The target is a bacterial YlxR domain-containing protein.

Target sequence: MALPNWYRRCIGCGEGRDKRKMLRIVKNKGQAPELDLQQKKPGRGAYVCPNSQCVMLARKKRGLERSFRCSVDDQIYEKLIQQVSAVENRKS

Starting binder: GEEEEEENYRALLRLRRENPEEFRRQERIFQAVSDYFDTGGDEEIIANLSPEERRIFEENARSYRRYLREEAEEELRELLQ

The predicted pose of the binder on its target:
Amino acid sequence: MALPNWYRRCIGCGEGRDKRKMLRIVKNKGQAPELDLQQKKPGRGAYVCPNSQCVMLARKKRGLERSFRCSVDDQIYEKLIQQVSAVENRKS
Amino acid sequence: GEEEEEENYRALLRLRRENPEEFRRQERIFQAVSDYFDTGGDEEIIANLSPEERRIFEENARSYRRYLREEAEEELRELLQ
Repeated sequence: MALPNWYRRCIGCGEGRDKRKMLRIVKNKGQAPELDLQQKKPGRGAYVCPNSQCVMLARKKRGLERSFRCSVDDQIYEKLIQQVSAVENRKS
Repeated sequence: GEEEEEENYRALLRLRRENPEEFRRQERIFQAVSDYFDTGGDEEIIANLSPEERRIFEENARSYRRYLREEAEEELRELLQ
């Protein structure tokens, strides 16, 4: 039994979704995690639904730390929050 | 293709409901597949897989490699149009 190739688990809500509809954070050895908006950067990926609720859950659960198995500076969570807040404000 | 992926997704939802521990195990191994290819083949990602986990990894890796190839072919087609 195989998961669909598009399947990624959200590090916030824990639901599986299409990776192309999610925000990707990429981690390479010796580098801080970074937001990968085009999903083309090499490295280990973590995914989160592009909404404030899931980003806040990911921060609360230390989702990036768990996914990357390392300490993670809070600055990346702040960038995620800013990214989804800008999108949500434009929808209104 | 899409029919196979939809059937796999329904089976996944049943597995998650019926055996959440096994679902999490399958999910971890699939994450290892995607990480392995996304890092260009970092062997540390698969170093600690058991023989059974390695078999599951290998099965998923074949599908994932084909998926990546199809994605690359589609991008090339779009560039050449």

Every structure and outcome here comes from a computational prediction, with nothing measured in the lab.

## Mutant 1: A11Y/S63N

Variant A11Y/S63N is predicted to preserve affinity. In binder helix 1, tyrosine rests against target M1 just as alanine does, while in helix 4 asparagine gives up serine's hydrogen bond to target N5. That bond appears dispensable. The starting design remains the template, meaning the best design so far, on which each mutant is built.

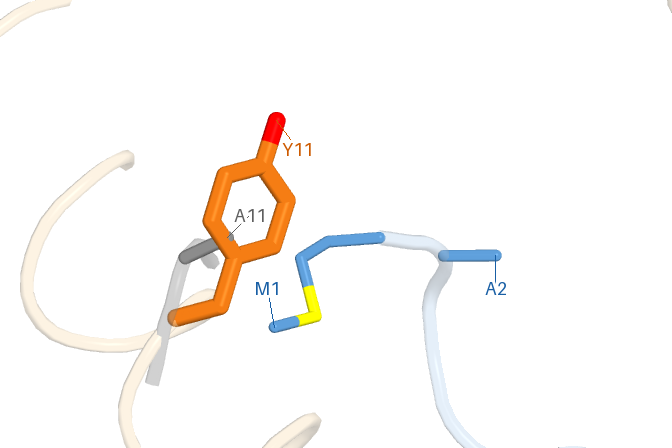
A11Y near target M1 and A2, with the old side chain gray, the new one orange and target residues blue. Each close-up shows one of several predicted models, with close polar atoms joined by dashes; the text follows the consensus of the predictions, so the two can differ.

## Mutant 2: E5K

E5K is modelled as probably indistinguishable from the template. This helix 1 position trades its hydrogen bond and packing with target W6 for a salt bridge to target D18, apparently an even exchange. The edit is not kept.

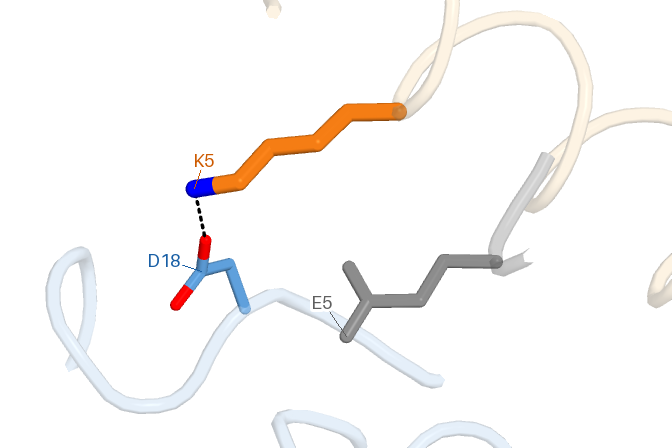
E5K beside target D18, with the old binder laid onto the new pose.

## Mutant 3: D42E

The binder bearing D42E is expected to stick to the target about as well as the template. The longer side chain lets a previously unengaged loop position form a salt bridge with target R44, but binder D35 loses its own bridge to that arginine. One acid seems simply to replace another, and the template stays.

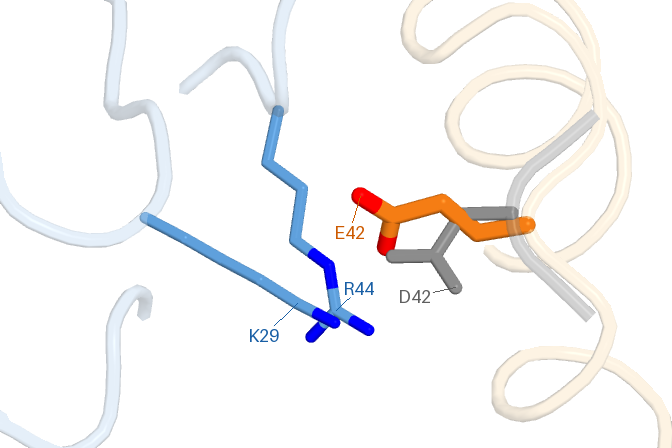
D42E with target K29 and R44.

## Mutant 4: Y67Q

When Y67Q is introduced, the predicted complex is tighter. The helix 4 tyrosine lies against target N5 and K19. Glutamine instead contacts target P4 and N5, hydrogen bonding to both the backbone and side chain of N5. An amide can donate and accept hydrogen bonds, which probably suits this partner.

Binder N60 and Y64 also gain hydrogen bonds to target L3 and N5 respectively, although binder S63 loses its bond to N5 and binder E75 its salt bridge to target K40. Y67Q joins the template.

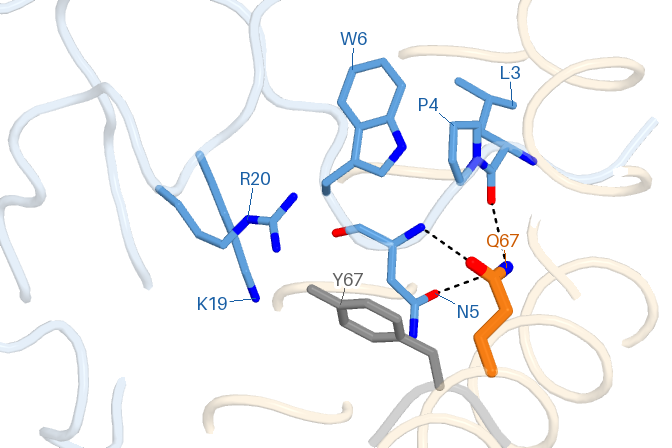
Y67Q among target L3, P4, N5, W6, K19 and R20.

## Mutant 5: N8Y

Variant N8Y is predicted to lower affinity. In helix 1, asparagine only grazes target M1 and A2, whereas tyrosine leans on target M1 and P4 and hydrogen bonds to the A2 backbone. Binder Y9 and L12 gain contacts too, but binder N60 loses its bond to the target L3 backbone. These changes do not readily explain the decline. The edit is dropped.

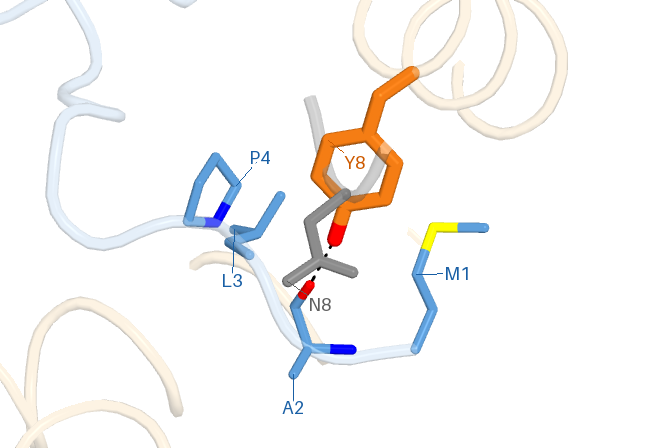
N8Y with target M1 through P4, the old binder laid onto the new pose.

## Mutant 6: T39S/Q67Y

T39S/Q67Y is modelled as far looser than the template. Tyrosine returns to its earlier contacts, forfeiting glutamine's hydrogen bonds to target N5. In helix 2, serine lacks threonine's methyl group and scarcely reaches target G43, and binder F30 slips off target Y7. Undoing Y67Q probably accounts for some of the loss, but the share due to T39S is not isolated. Neither is kept.

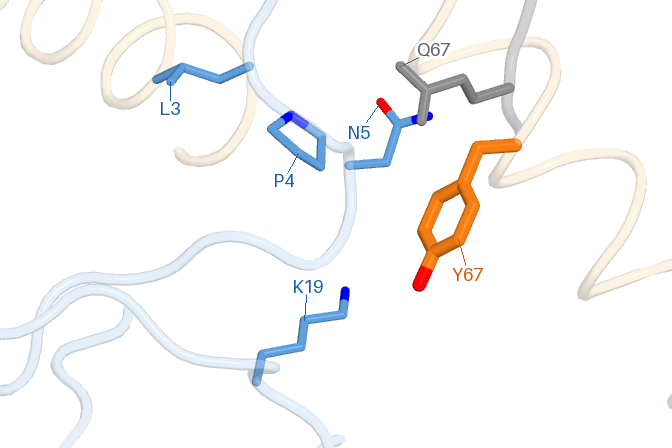
Q67Y with target L3, P4, N5 and K19.

## Mutant 7: L12T/D35A

The binder bearing L12T/D35A is expected to stick less well than the template. The shorter threonine in helix 1 retains target L3 but loses target Y7, while alanine in helix 2 removes the salt bridge and most of the packing with target R44. The bridge from binder R16 to target E15 also disappears. Either edit could be responsible, and both are dropped.

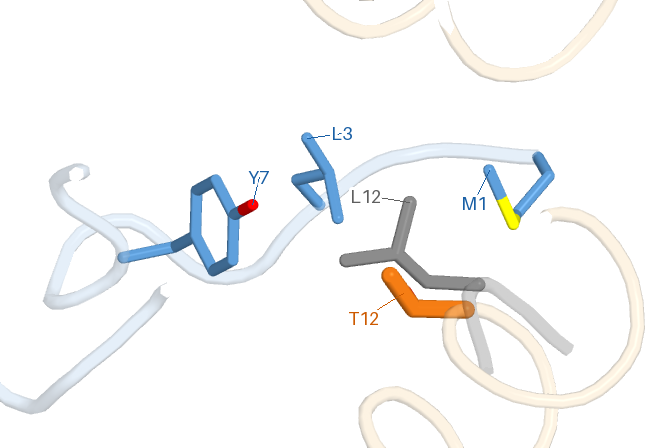
L12T with target M1, L3 and Y7.

## Mutant 8: F30H

With F30H introduced, the computed complex is tighter. The helix 2 phenylalanine touches target L3, P4, N5 and Y7. Histidine keeps only L3 and Y7 but adds a hydrogen bond to the Y7 backbone, suggesting that this site rewards a ring that can also pair with a polar group. The gain comes despite binder N60 losing its bond to target L3 and binder Q67 its contact with target P4. F30H is carried forward.

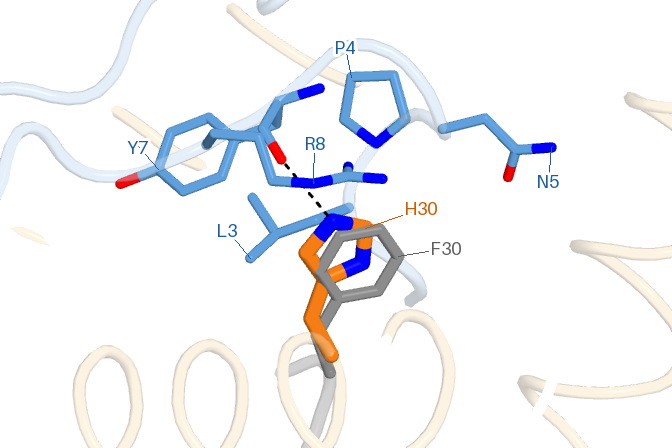
F30H with target L3, P4, N5, Y7 and R8.

## Mutant 9: T39N

Variant T39N is predicted to lower affinity sharply. Asparagine sits against target G43 and R44 as threonine does, while elsewhere binder Q67 loses its hydrogen bond to the target N5 backbone. The local contacts do not explain so large a drop, though threonine's branched shape may matter, since the serine of mutant 6 also lacks it. T39 stays.

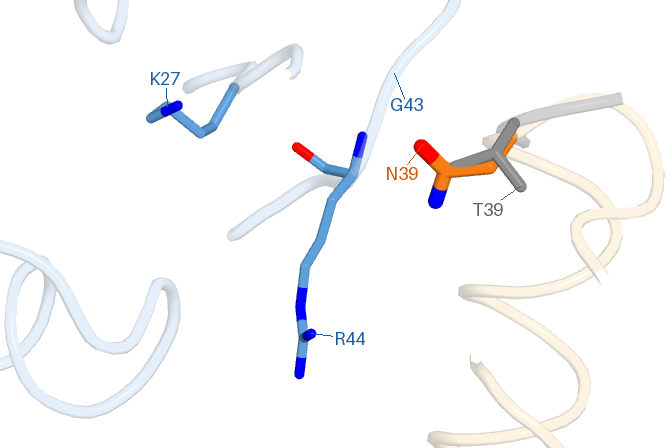
T39N with target K27, G43 and R44.

## Mutant 10: N60Y/S63W

N60Y/S63W is modelled as much looser than the template. In helix 4, tyrosine keeps asparagine's contact with target A2 and bonds to the target M1 backbone, while tryptophan presses on A2 where serine only brushes it. However, binder Q67 stops hydrogen bonding to target N5. The added bulk may disturb that more valuable pairing, and neither edit is kept.

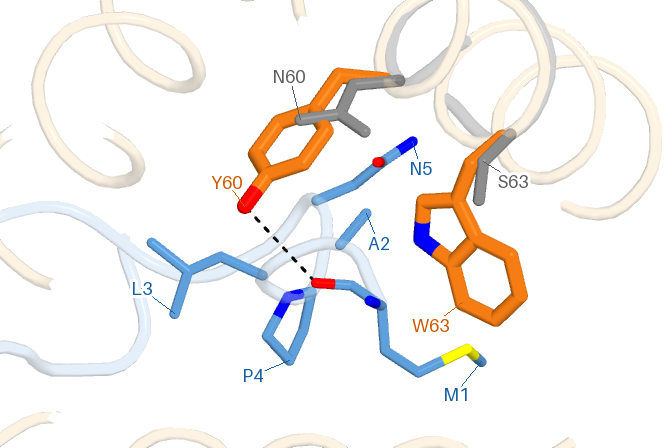
N60Y/S63W with target M1 through N5.

## Mutant 11: N8L/R55A

The binder bearing N8L/R55A is expected to stick better than the template. Binder N8 has no lasting contact here, but leucine nestles against target A2, L3 and P4. Binder Q26 gains packing and a hydrogen bond to the backbone of target M1, and binder S34 bonds to target R8, while binder N60 leaves A2.

Position 55 in helix 4 has no stable target contact before or after, so N8L is the likelier cause, though it is not tested alone. Leucine may fit this nonpolar stretch better than the bulkier tyrosine of mutant 5. Both edits enter the template.

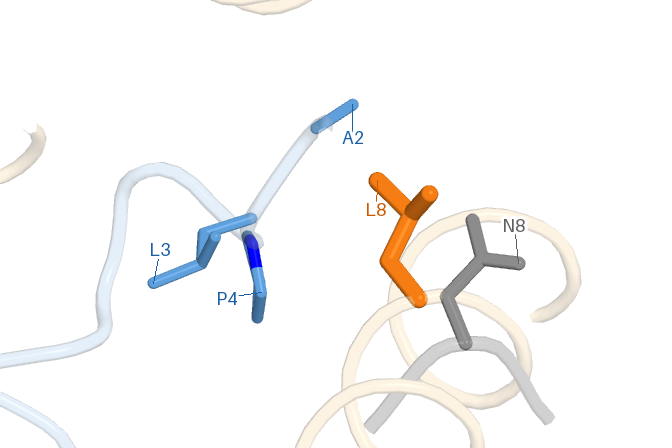
N8L with target A2, L3 and P4.

## Mutant 12: E5K/E71D

When E5K/E71D is introduced, the predicted complex is weaker. Binder position 5 leaves target P4 to lie against target W6 and form a salt bridge with D18. Meanwhile binder L8 loses target A2 and L3, and binder Y9 loses target Y7. Shortening E71 in helix 4 removes only a marginal contact with target N5. The template is unchanged.

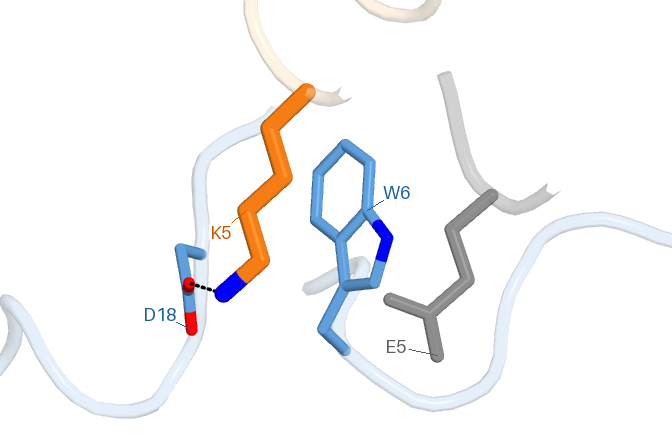
E5K with target W6 and D18, the old binder laid onto the new pose.

## Mutant 13: E5K

Variant E5K, by itself, is predicted to lower affinity. Lysine again exchanges target P4 for W6 and D18, and it approaches the like charge of target R20. Binder L8 and Y9 suffer the same losses. An edit that is neutral in mutant 2 now carries a cost, plausibly because there is L8 packing to disrupt. E5 stays.

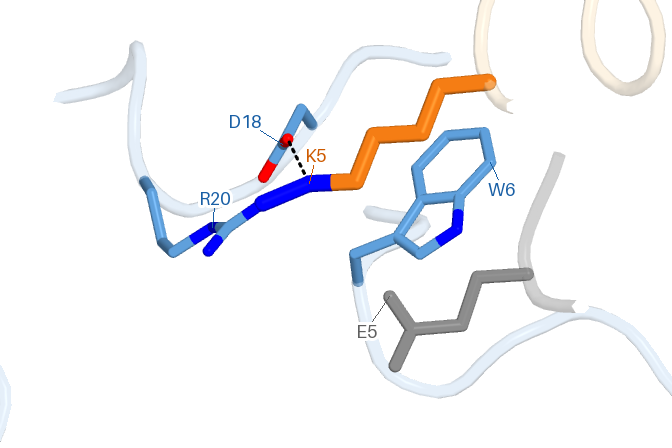
E5K with target W6, D18 and R20, the old binder laid onto the new pose.

## Mutant 14: E5K/Q26L

E5K/Q26L is modelled as far looser than the template. Lysine behaves as in mutant 13, with the same losses at binder L8 and Y9. In helix 2, leucine contacts target L3 but abandons glutamine's packing and hydrogen bond at target M1. The drop exceeds that of E5K alone, which implicates Q26L. Both are dropped.

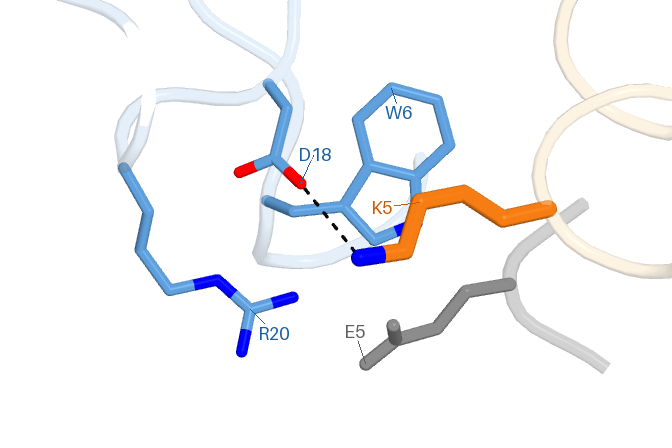
E5K near target W6, D18 and R20, the old binder laid onto the new pose.

## Mutant 15: E5K/E52D

The binder bearing E5K/E52D is expected to stick less well than the template. Neither acid at position 52 in helix 4 engages the target steadily. The likelier cause is position 5 moving from target P4 to W6 and D18, again with reduced packing by binder L8 and Y9. Neither edit is kept.

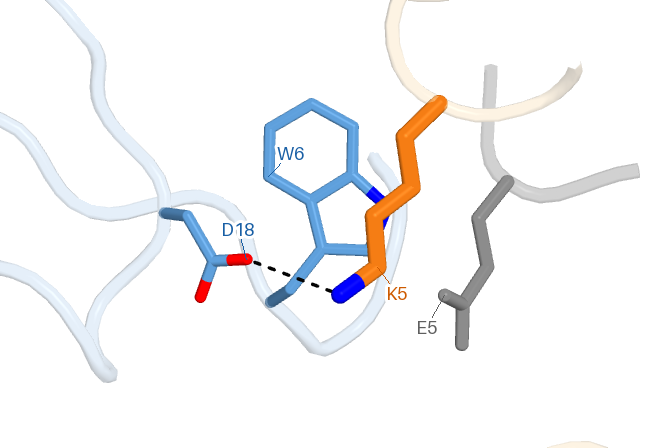
E5K near target W6 and D18, the old binder laid onto the new pose.

## Mutant 16: E5K/S34A

With E5K/S34A introduced, the computed complex is weaker. Lysine takes up target W6 and D18 with the familiar helix 1 losses, and alanine in helix 2 cannot make serine's hydrogen bond to target R8. Because E5K alone fares similarly, the value of that bond remains unclear. The template stays.

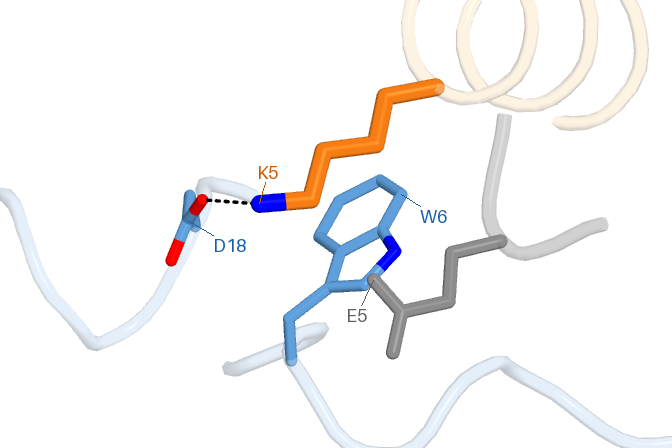
E5K beside target W6 and D18, the old binder laid onto the new pose.

## Mutant 17: Q26L

Variant Q26L is predicted to lower affinity greatly. Leucine only skims target M1 and L3, and its side chain cannot bond to the M1 backbone. Binder L8 loses target A2 and L3, and binder Y9 loses target Y7, even with E5 intact. New contacts from binder L12, F23 and H30 do not compensate. Glutamine may hold the target's N-terminus where helix 1 can grip it. Q26 stays.

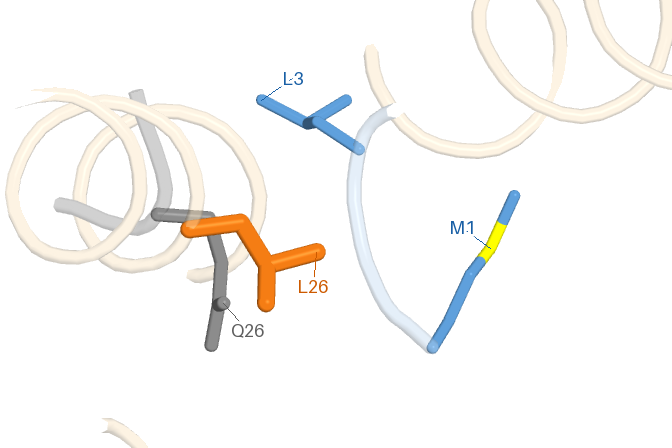
Q26L with target M1 and L3.

## What the target wants

The best design is mutant 11, which carries N8L/F30H/R55A/Y67Q. It has a confidently modelled interface and is predicted to bind far better than the starting design.

Final binder: GEEEEEELYRALLRLRRENPEEFRRQERIHQAVSDYFDTGGDEEIIANLSPEERAIFEENARSYRRQLREEAEEELRELLQ

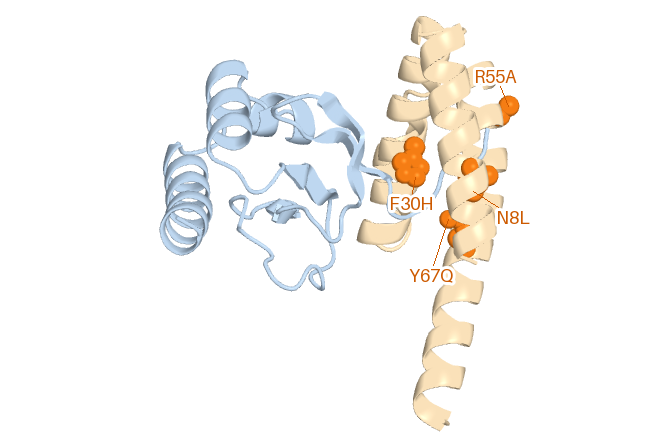
The final complex, with the target pale blue, the binder pale orange and side chains that differ from the start as orange spheres.

The predictions favor a binder that holds target M1 through Y7 with both nonpolar packing and hydrogen bonds. Leucines at binder positions 8 and 12 supply packing, though the evidence for each comes from paired edits. Single edits support polar side chains that reach the target backbone: binder Q26 for target M1, H30 for Y7 and Q67 for N5.

At target G43 and R44, the predictions favor keeping binder T39 and probably the acid D35. Binder R16, E27, D38 and E44 form salt bridges with target E15, R9, R24 and K29 respectively, but no mutant tests them.

The predictions disfavor lysine at binder position 5 once L8 is present, tyrosine at 8 or 67, leucine at 26, asparagine at 39, and large aromatics at 60 and 63 together. An extra salt bridge or a larger side chain seems to offer little when it displaces existing contacts.